The starting design is a 118-residue nanobody set against a DUF4440 domain-containing protein from Rhodobacterales. Its CDR3 reaches in among aromatic and methionine side chains, while CDR1 and CDR2 rest on the surrounding helices and loops. Every structure and binding effect here is computed, and none has been measured.

Target sequence: MLYEKLKKAWDQADVDAYKALHHEDFTFTFHSTGRVMTRDDMTDQSMKGMMMTVKNTHQRCIYENDDILVEHAFSEFPSGDKEAVMMVSLKKDGLIWRTETGATPV

Starting design: EVQLVESGGGLVQPGGSLTLSCAASGFIFFVYDFAWYRQAPGKKRELVAGVTTSGSTEYMDSVKGRFTISRDNAKNSVYLQMNSLRAEDTAVYYCAAEAMLYGSKINWGQGTLVTVSS

Structure prediction before any mutation:
């Protein structure tokens, strides 16, 4: 199951391990703007910055199978913004392929 | 406290050039994607140009070849070089920041006015 591997890599600030769990064609879509991020946007510096500064609490896997992973957490971002984040990821070839989020300010 | 402060707006003749600057403070600059938006009177705010954490860029069609967005992680600054300005480029330009992953909040600057007229 990818959830535990993703969480471990994130908690250890292991960028290579985290990226390796994502498909080469991975995209993350921001619904607020329609902006799309790719796997190449996960630079070592930017990802370590996020991993070291984003504070996730009450993090849980809502559901996971071979095709989909659904997660929830309360996240505090480097800006100080706090959100309840629902994250949905489709899988391809056993890897995270397409991710979208819904978030509520808290 | 997150702050985005735009500068460089002003009055310019058609065909002229301006450089807009956005100074960012109060957060870790290199974990954010940045964009310039603009809003003309009576119109919706629209995306002009964006730059990701990896340096990948995107532009609205009407500004491609004329505008260049860039970021300087060492100076915590984002720039919009505007060349070959046209009357339709007249708007208030806003700097915007969005965390590279997860978050949905867009952090907005106060805006800088660009007026293109004879």
């Amino acid at each position: 199951m990818l959830y535990e591997k993703l969480k471990k890599a994130w908690d250890q600030a292991d960028v290579d391990a985290y990226k390796a769990l994502h498909h080469e064609d991975f995209t993350f879509t921001f619904h607020s703007t329609g902006r799309v991020m790719t796997r190449d946007d996960m630079t070592d510096q930017s990802m370590k910055g996020m991993m070291m500064t984003v504070k996730n609490t009450h993090q849980r896997c809502i559901y996971e199978n071979d095709d989909i992973l659904v997660e929830h957490a309360f996240s505090e971002f480097p800006s100080g913004d706090k959100e309840a984040v629902m994250m949905v990821s489709l899988k391809k070839d056993g890897l995270i392929w397409r991710t979208e989020t819904g978030a509520t300010p808290v | 406290e997150v702050q985005l402060v735009e500068s460089g707006g002003g009055l310019v003749q058609p065909g002229g050039s301006l450089t807009l600057s956005c100074a960012a403070s109060g957060f870790i600059f290199f974990v954010y994607d940045f964009a310039w938006y603009r809003q003309a009177p009576g119109k919706k705010r629209e995306l002009v140009a964006g730059v990701t954490t990896s340096g990948s860029t995107e532009y609205m069609d009407s500004v491609k070849g004329r505008f260049t967005i860039s970021r300087d992680n060492a100076k915590n600054s984002v720039y919009l070089q505007m060349n070959s300005l046209r009357a339709e480029d007249t708007a208030v330009y806003y700097c915007a920041a969005e965390a590279m992953l997860y978050g949905s909040k867009i952090n907005w600057g106060q805006g800088t006015l660009v007026t293109v007229s004879s």

Numbering is sequential along each chain, without an antibody scheme. Binder Met100, Leu101 and Tyr102 fill a hydrophobic pocket that includes target Trp10, Phe28, Met47, Phe77 and Met87. Binder Asp33, Glu58 and Glu98 form salt bridges with target Arg35, and binder Thr52, Thr53 and Ser54 hydrogen-bond to target Asp41. This design is the first reference, the running best on which mutations are made and against which they are judged.

F30H with L101G is predicted to be unfavorable against the target. In the reference, binder Phe30 lies against target Gln45 and Gly49, and binder Leu101 against target Phe28 and Met47. The mutant cannot be placed reliably, so its contacts are unknown. Glycine may leave a hydrophobic gap, but either mutation could be responsible, and neither is kept.

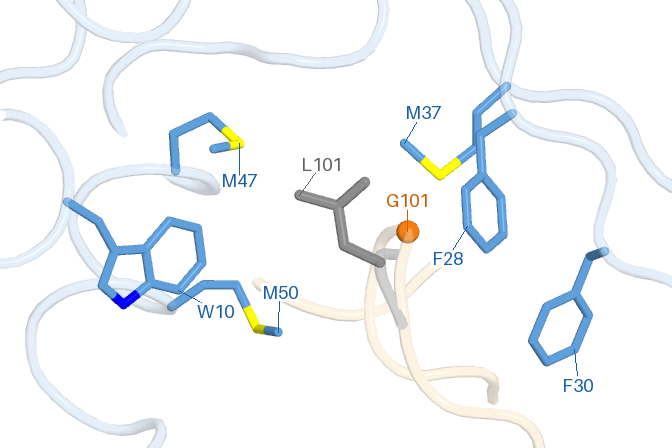
L101G, with the old side chain in gray, the new residue in orange and target residues, including Phe28 and Met47, in blue. In every panel, a dashed line is a polar contact in that particular model; only those that persist from model to model count as bonds in the text.

Predicted affinity following T52E turns out lower. Binder Thr52 in CDR2 touches and hydrogen-bonds to target Asp41. The glutamate design has no dependable placement, so repulsion between neighboring carboxylates is only an inference. Threonine stays.

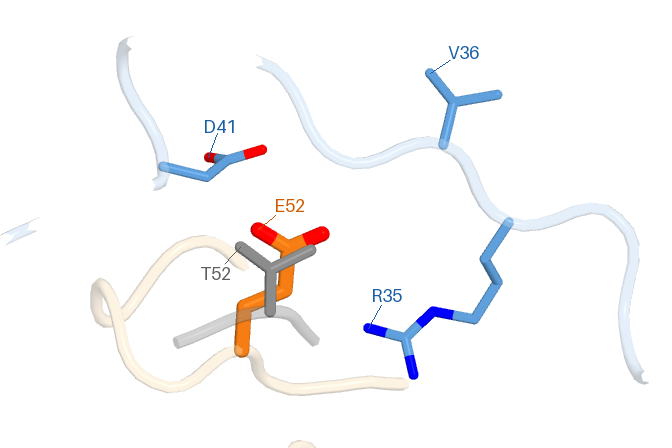
T52E beside target Arg35, Val36 and Asp41.

What F30Y and E98I do, basically, is leave modelled binding about as it was. Binder Tyr30 keeps target Gln45 and trades Gly49 for Ser46. In CDR3, Ile98 only grazes target Ser32, giving up the glutamate's packing on target Phe30, hydrogen bonds to Ser32 and Thr33, and salt bridge with Arg35. Shedding the charge may offset those losses, though the tyrosine could also compensate. The reference is unchanged.

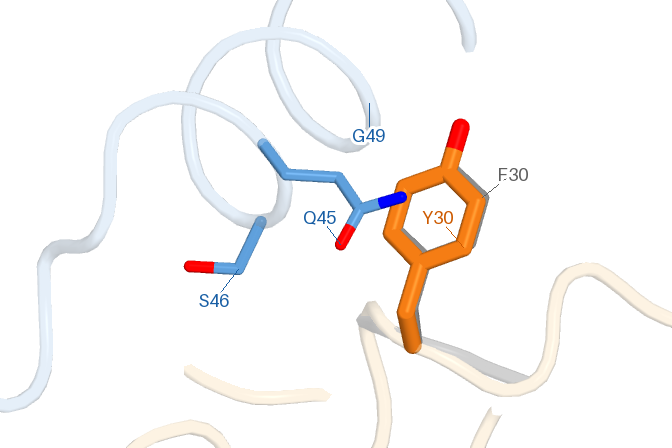
F30Y beside target Gln45, Ser46 and Gly49.

When V31T and A99P are applied, contact with the target is expected to strengthen. In CDR1, Thr31 retains the valine's contacts with target Gly49 and Met50 but drops Ser46 and Pro78. Binder Ala99 hardly reaches target Phe30, whereas Pro99 sits against target Phe77, and binder Tyr102 gains target Phe28. Proline may brace CDR3 in a shape that suits the pocket, but its share cannot be separated. Both mutations enter the reference.

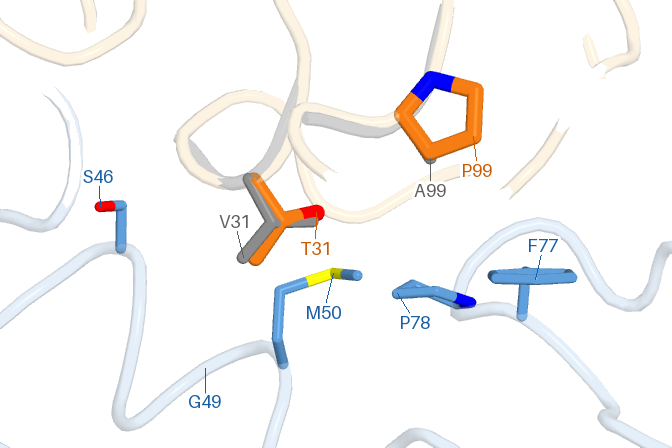
V31T and A99P among target Ser46, Gly49, Met50, Phe77 and Pro78.

E98Q against the target: strongly favorable in the prediction. Like the glutamate, binder Gln98 rests on target Phe30 and hydrogen-bonds to Thr33. Target Arg35 loses its salt bridges to binder positions 98 and 33 and gains a hydrogen bond to the backbone of binder Phe34. A neutral amide plausibly preserves the polar contact without the cost of burying a charge, whereas isoleucine gives up charge and hydrogen bonding together. This becomes the reference.

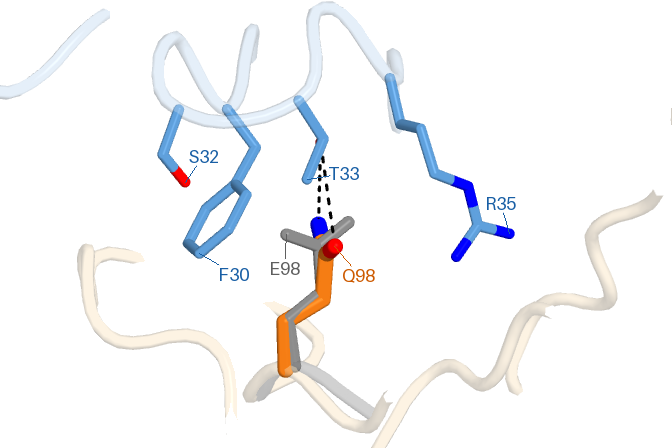
E98Q beside target Phe30, Ser32, Thr33 and Arg35.

Computed affinity following G26Y and S54R turns out lower. In CDR1, Gly26 skims target Pro78 and Ser79, and Tyr26 merely skims Gln45 instead. In CDR2, Arg54 replaces the serine's hydrogen bond to target Asp41 with a salt bridge and also touches Asp40. Despite that charge match, CDR1 contacts shuffle and binder Phe34 loses its bond to target Arg35, suggesting that the added bulk disturbs the fit. Both are dropped.

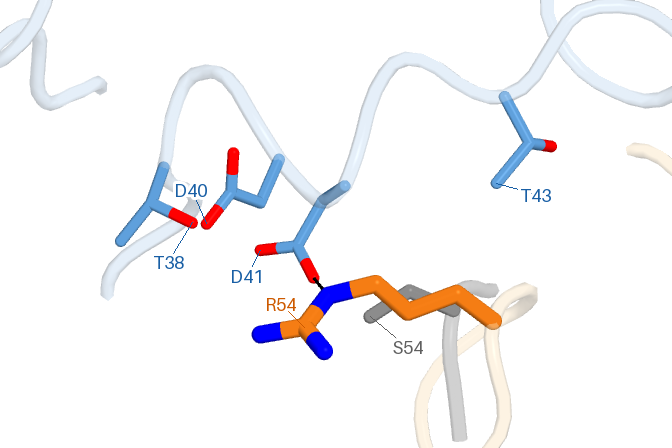
S54R beside target Thr38, Asp40, Asp41 and Thr43.

What Y32A does is reduce predicted binding. Binder Tyr32 in CDR1 lies on target Pro78 and hydrogen-bonds to Ser79, including its backbone, while alanine holds no lasting contact. CDR3 contacts also shift, and binder Gln98 loses its bond to target Thr33. The ring and hydroxyl appear to secure this edge of the interface, and tyrosine stays.

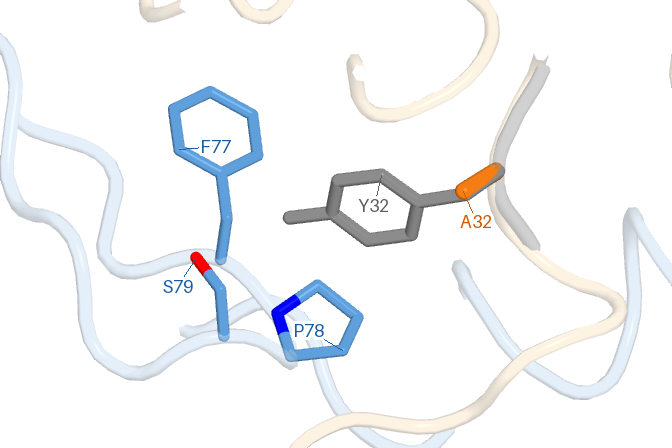
Y32A beside target Phe77, Pro78 and Ser79.

When Y102V is applied, modelled contact with the target weakens sharply. Binder Tyr102 nestles among target Trp10, Phe28, Phe77 and Met87, hydrogen-bonding to Tyr18 and, through its backbone, to Thr101. Valine keeps only Phe77 and Met87. It is hydrophobic but probably too short to fill the pocket, and the reference stands.

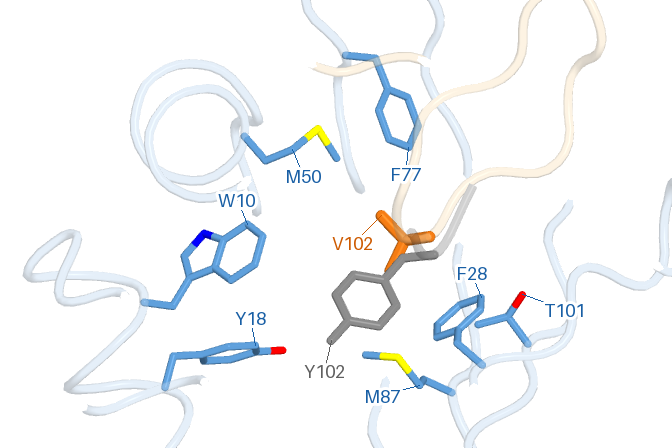
Y102V among target Trp10, Tyr18, Phe28, Phe77, Met87 and Thr101.

Q98F with G103R is predicted to be strongly unfavorable. Binder Phe98 leans on target Thr33 and Arg35 but lacks the glutamine's hydrogen bond. Where binder Gly103 only brushes the pocket, Arg103 presses against target Phe28, Phe30 and Thr101 and hydrogen-bonds to Ser32 and Thr101. Meanwhile, binder Val2, Phe27 and Tyr32 lose packing at target Pro78 and Ser79. The larger side chains may lever the binder away from that loop, though neither is tested alone. Both are discarded.

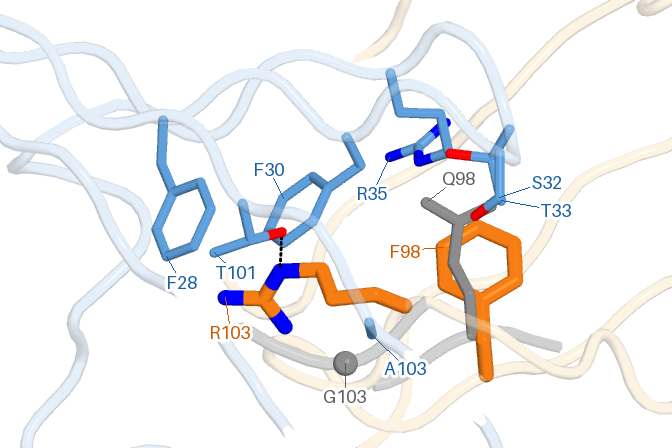
G103R and Q98F among target Phe28, Phe30, Ser32, Thr33, Arg35 and Thr101.

Predicted affinity following T52H turns out essentially unchanged. Binder Thr52 touches target Met37 and Asp41 and hydrogen-bonds to the latter. Histidine still touches Asp41 but bonds to the backbone of target Val36, while binder Ser56 picks up a bond to Asp41. This looks like an even exchange, and the reference keeps threonine.

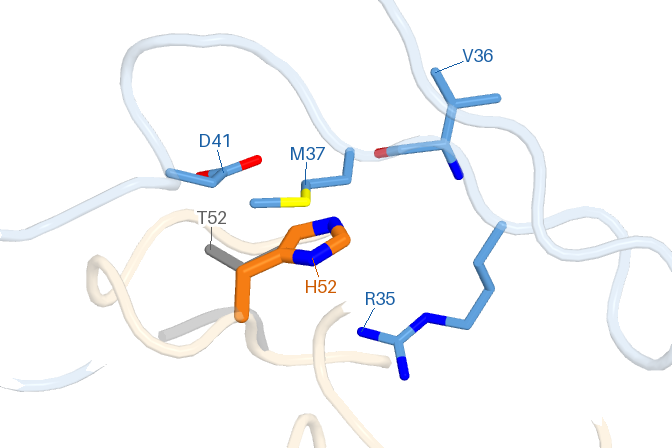
T52H beside target Arg35, Val36, Met37 and Asp41.

What I28L and S104A do together is reduce computed binding. In CDR1, Leu28 keeps target Thr53 and swaps Pro78 for Gly49. In CDR3, Ala104 retains a backbone bond to target Glu83 but loses the serine's side-chain bond there and its backbone bond to Ser32. Binder Gln98 and Tyr102 also lose hydrogen bonds. The thinner polar network is a plausible cause, although the leucine may contribute. Neither is carried forward.

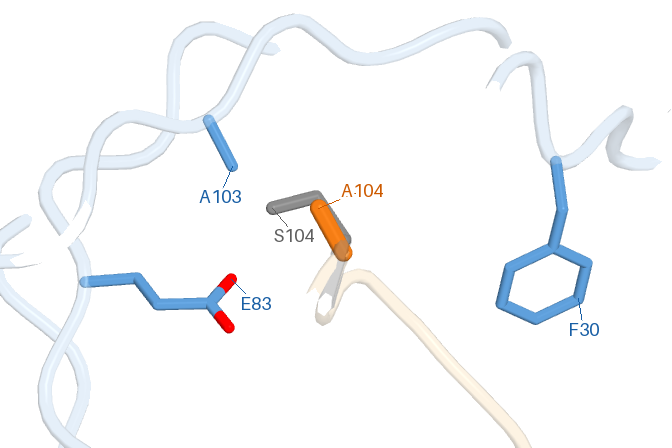
S104A beside target Phe30, Glu83 and Ala103.

When D33N and L101N are applied, contact with the target is expected to weaken. Binder Asp33 rests on target Met37, which Asn33 scarcely reaches. Binder Asn101 makes only glancing contacts in place of the leucine's packing on target Phe28 and Met47, and binder Tyr102 loses its bonds to target Tyr18 and Thr101. An amide probably suits this greasy pocket poorly, though the effects are not separated. The reference holds.

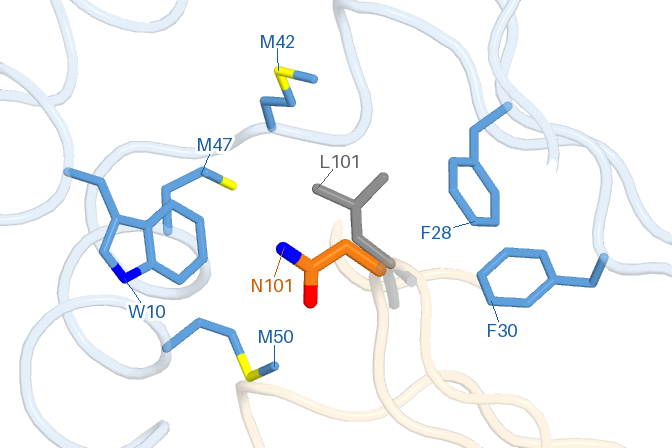
L101N among target Trp10, Phe28, Phe30, Met47 and Met50.

F30I against the target: no appreciable predicted effect. Binder Ile30 lies against target Gln45 as the phenylalanine does, and adds a backbone hydrogen bond to Ser46. This CDR1 position seems not to need an aromatic ring, but the mutation is not adopted.

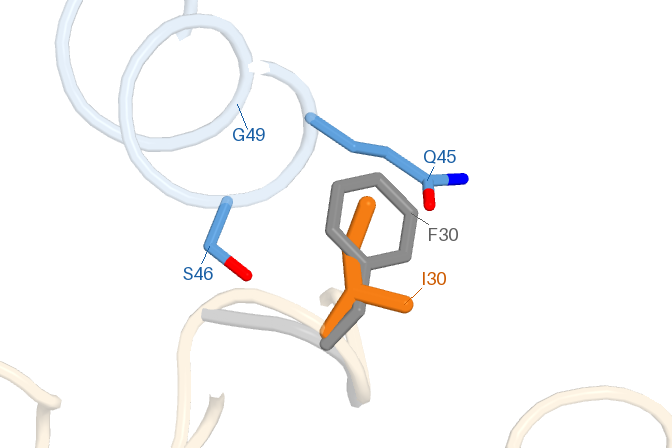
F30I beside target Gln45, Ser46 and Gly49.

Modelled affinity following D33M and S104Q turns out higher. Binder Met33 extends the aspartate's contact with target Met37 to Phe30 and Arg35, a surface that should suit a flexible nonpolar chain. Binder Gln104 gives up the serine's side-chain bond to target Glu83 but keeps its backbone bonds. It also packs against target Phe30 and Ala103 and hydrogen-bonds to the backbones of His31, Ser32 and Thr101, as well as to the Ser32 and Thr101 side chains. Either mutation could drive the gain, and both join the reference.

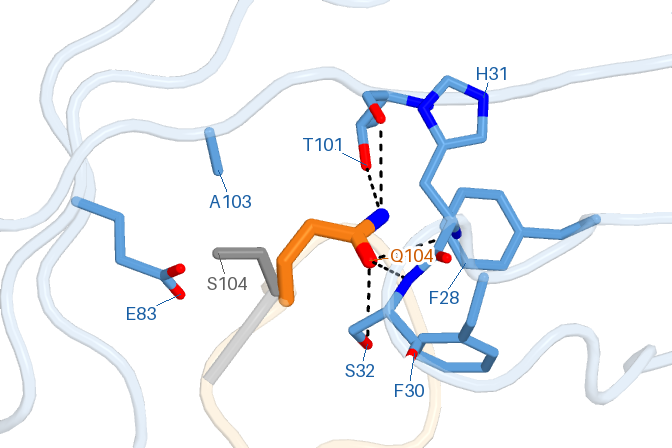
S104Q among target Phe30, His31, Ser32, Glu83, Thr101 and Ala103.

What Y102W does, basically, is leave predicted binding where it was. Binder Trp102 keeps the packing on target Trp10, Phe28, Phe77 and Met87 and the backbone bond to Thr101, while losing the Tyr18 bond and the packing on Thr101. Set beside the valine result, this suggests that aromatic bulk matters more than the hydroxyl. Tyrosine remains in the reference.

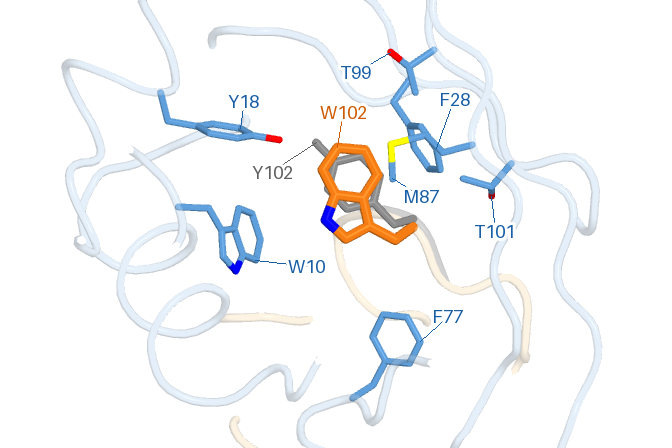
Y102W among target Trp10, Tyr18, Phe28, Phe77, Met87 and Thr101.

When G50Q and L101I are applied, computed contact with the target weakens. In CDR2, Gly50 hardly meets target Arg35, whereas Gln50 touches and hydrogen-bonds to it, and binder Glu58 loses its salt bridge there. Binder Ile101 keeps target Phe28 but exchanges Met42 and Met47 for Met37. Competition for the arginine or a poorer fit of the beta-branched chain could explain the result. Neither mutation is kept.

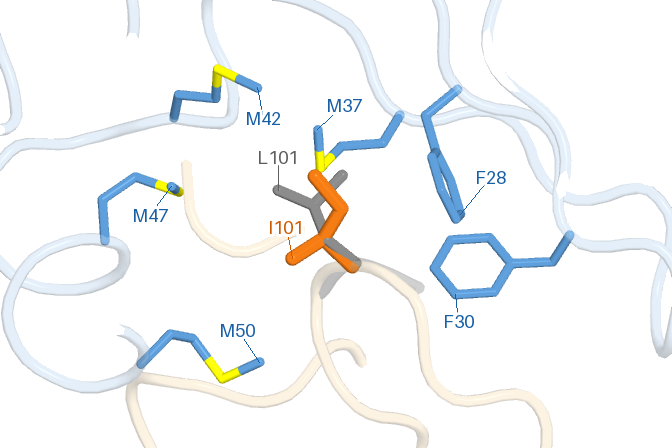
L101I among target Phe28, Met37, Met42 and Met47.

G50A with Y102T is predicted to be unfavorable. Binder Ala50, like glycine, only brushes target Arg35, and the salt bridge from binder Glu58 again disappears. Binder Thr102 holds target Phe77 and Met87 but loses Trp10, Tyr18, Phe28 and Thr101. The resemblance to valine points to an underfilled pocket, without excluding a cost from alanine. The reference is retained.

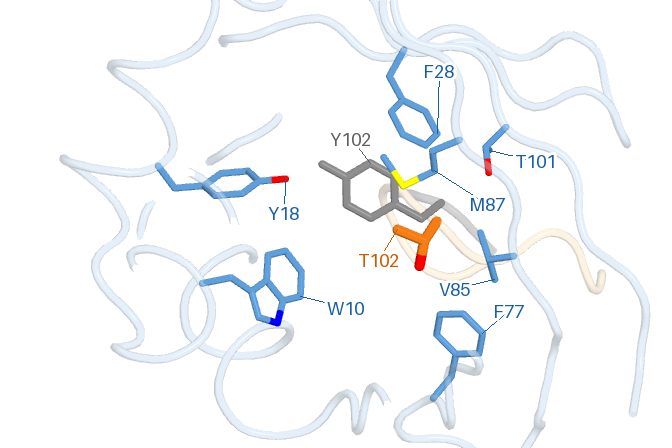
Y102T among target Trp10, Tyr18, Phe28, Phe77, Met87 and Thr101.

The best design overall carries V31T, D33M, E98Q, A99P and S104Q, and its predicted binding is far better than that of the start.

Final design: EVQLVESGGGLVQPGGSLTLSCAASGFIFFTYMFAWYRQAPGKKRELVAGVTTSGSTEYMDSVKGRFTISRDNAKNSVYLQMNSLRAEDTAVYYCAAQPMLYGQKINWGQGTLVTVSS

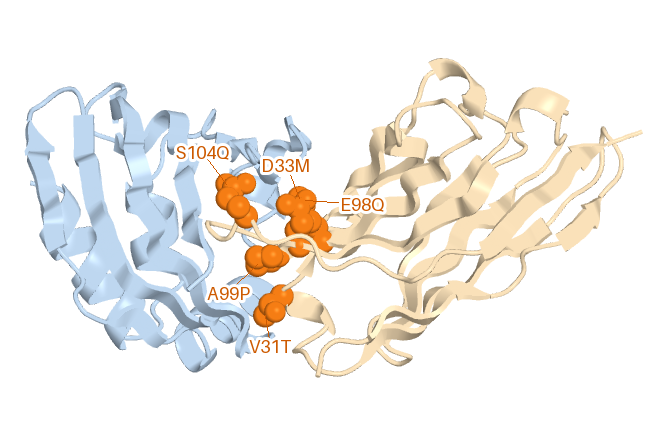
The final complex, with the target in pale blue, the binder in pale orange and side chains that differ from the start as orange spheres.

Against this target, the predictions favor a CDR3 that fills the hydrophobic pocket, with leucine at binder position 101 and a large aromatic, tyrosine or tryptophan, at 102. Beside target Ser32 and Thr33 they favor neutral hydrogen-bonding side chains, most clearly binder Gln98. Binder Gln104 with Met33, and Pro99 with Thr31, are supported as pairs. Around the rim, the preferred designs keep binder Tyr32 against target Pro78 and Ser79, uncharged polar CDR2 residues at target Asp41, and binder Glu58 paired with target Arg35, while binder position 30 accepts isoleucine as readily as phenylalanine. The predictions argue against small residues at binder positions 32 and 102 and acids at 52 and 98. On the less certain evidence of paired mutations, they also discourage replacing binder Leu101 or adding bulk at 26, 50, 54, 98 and 103, even where new contacts appear.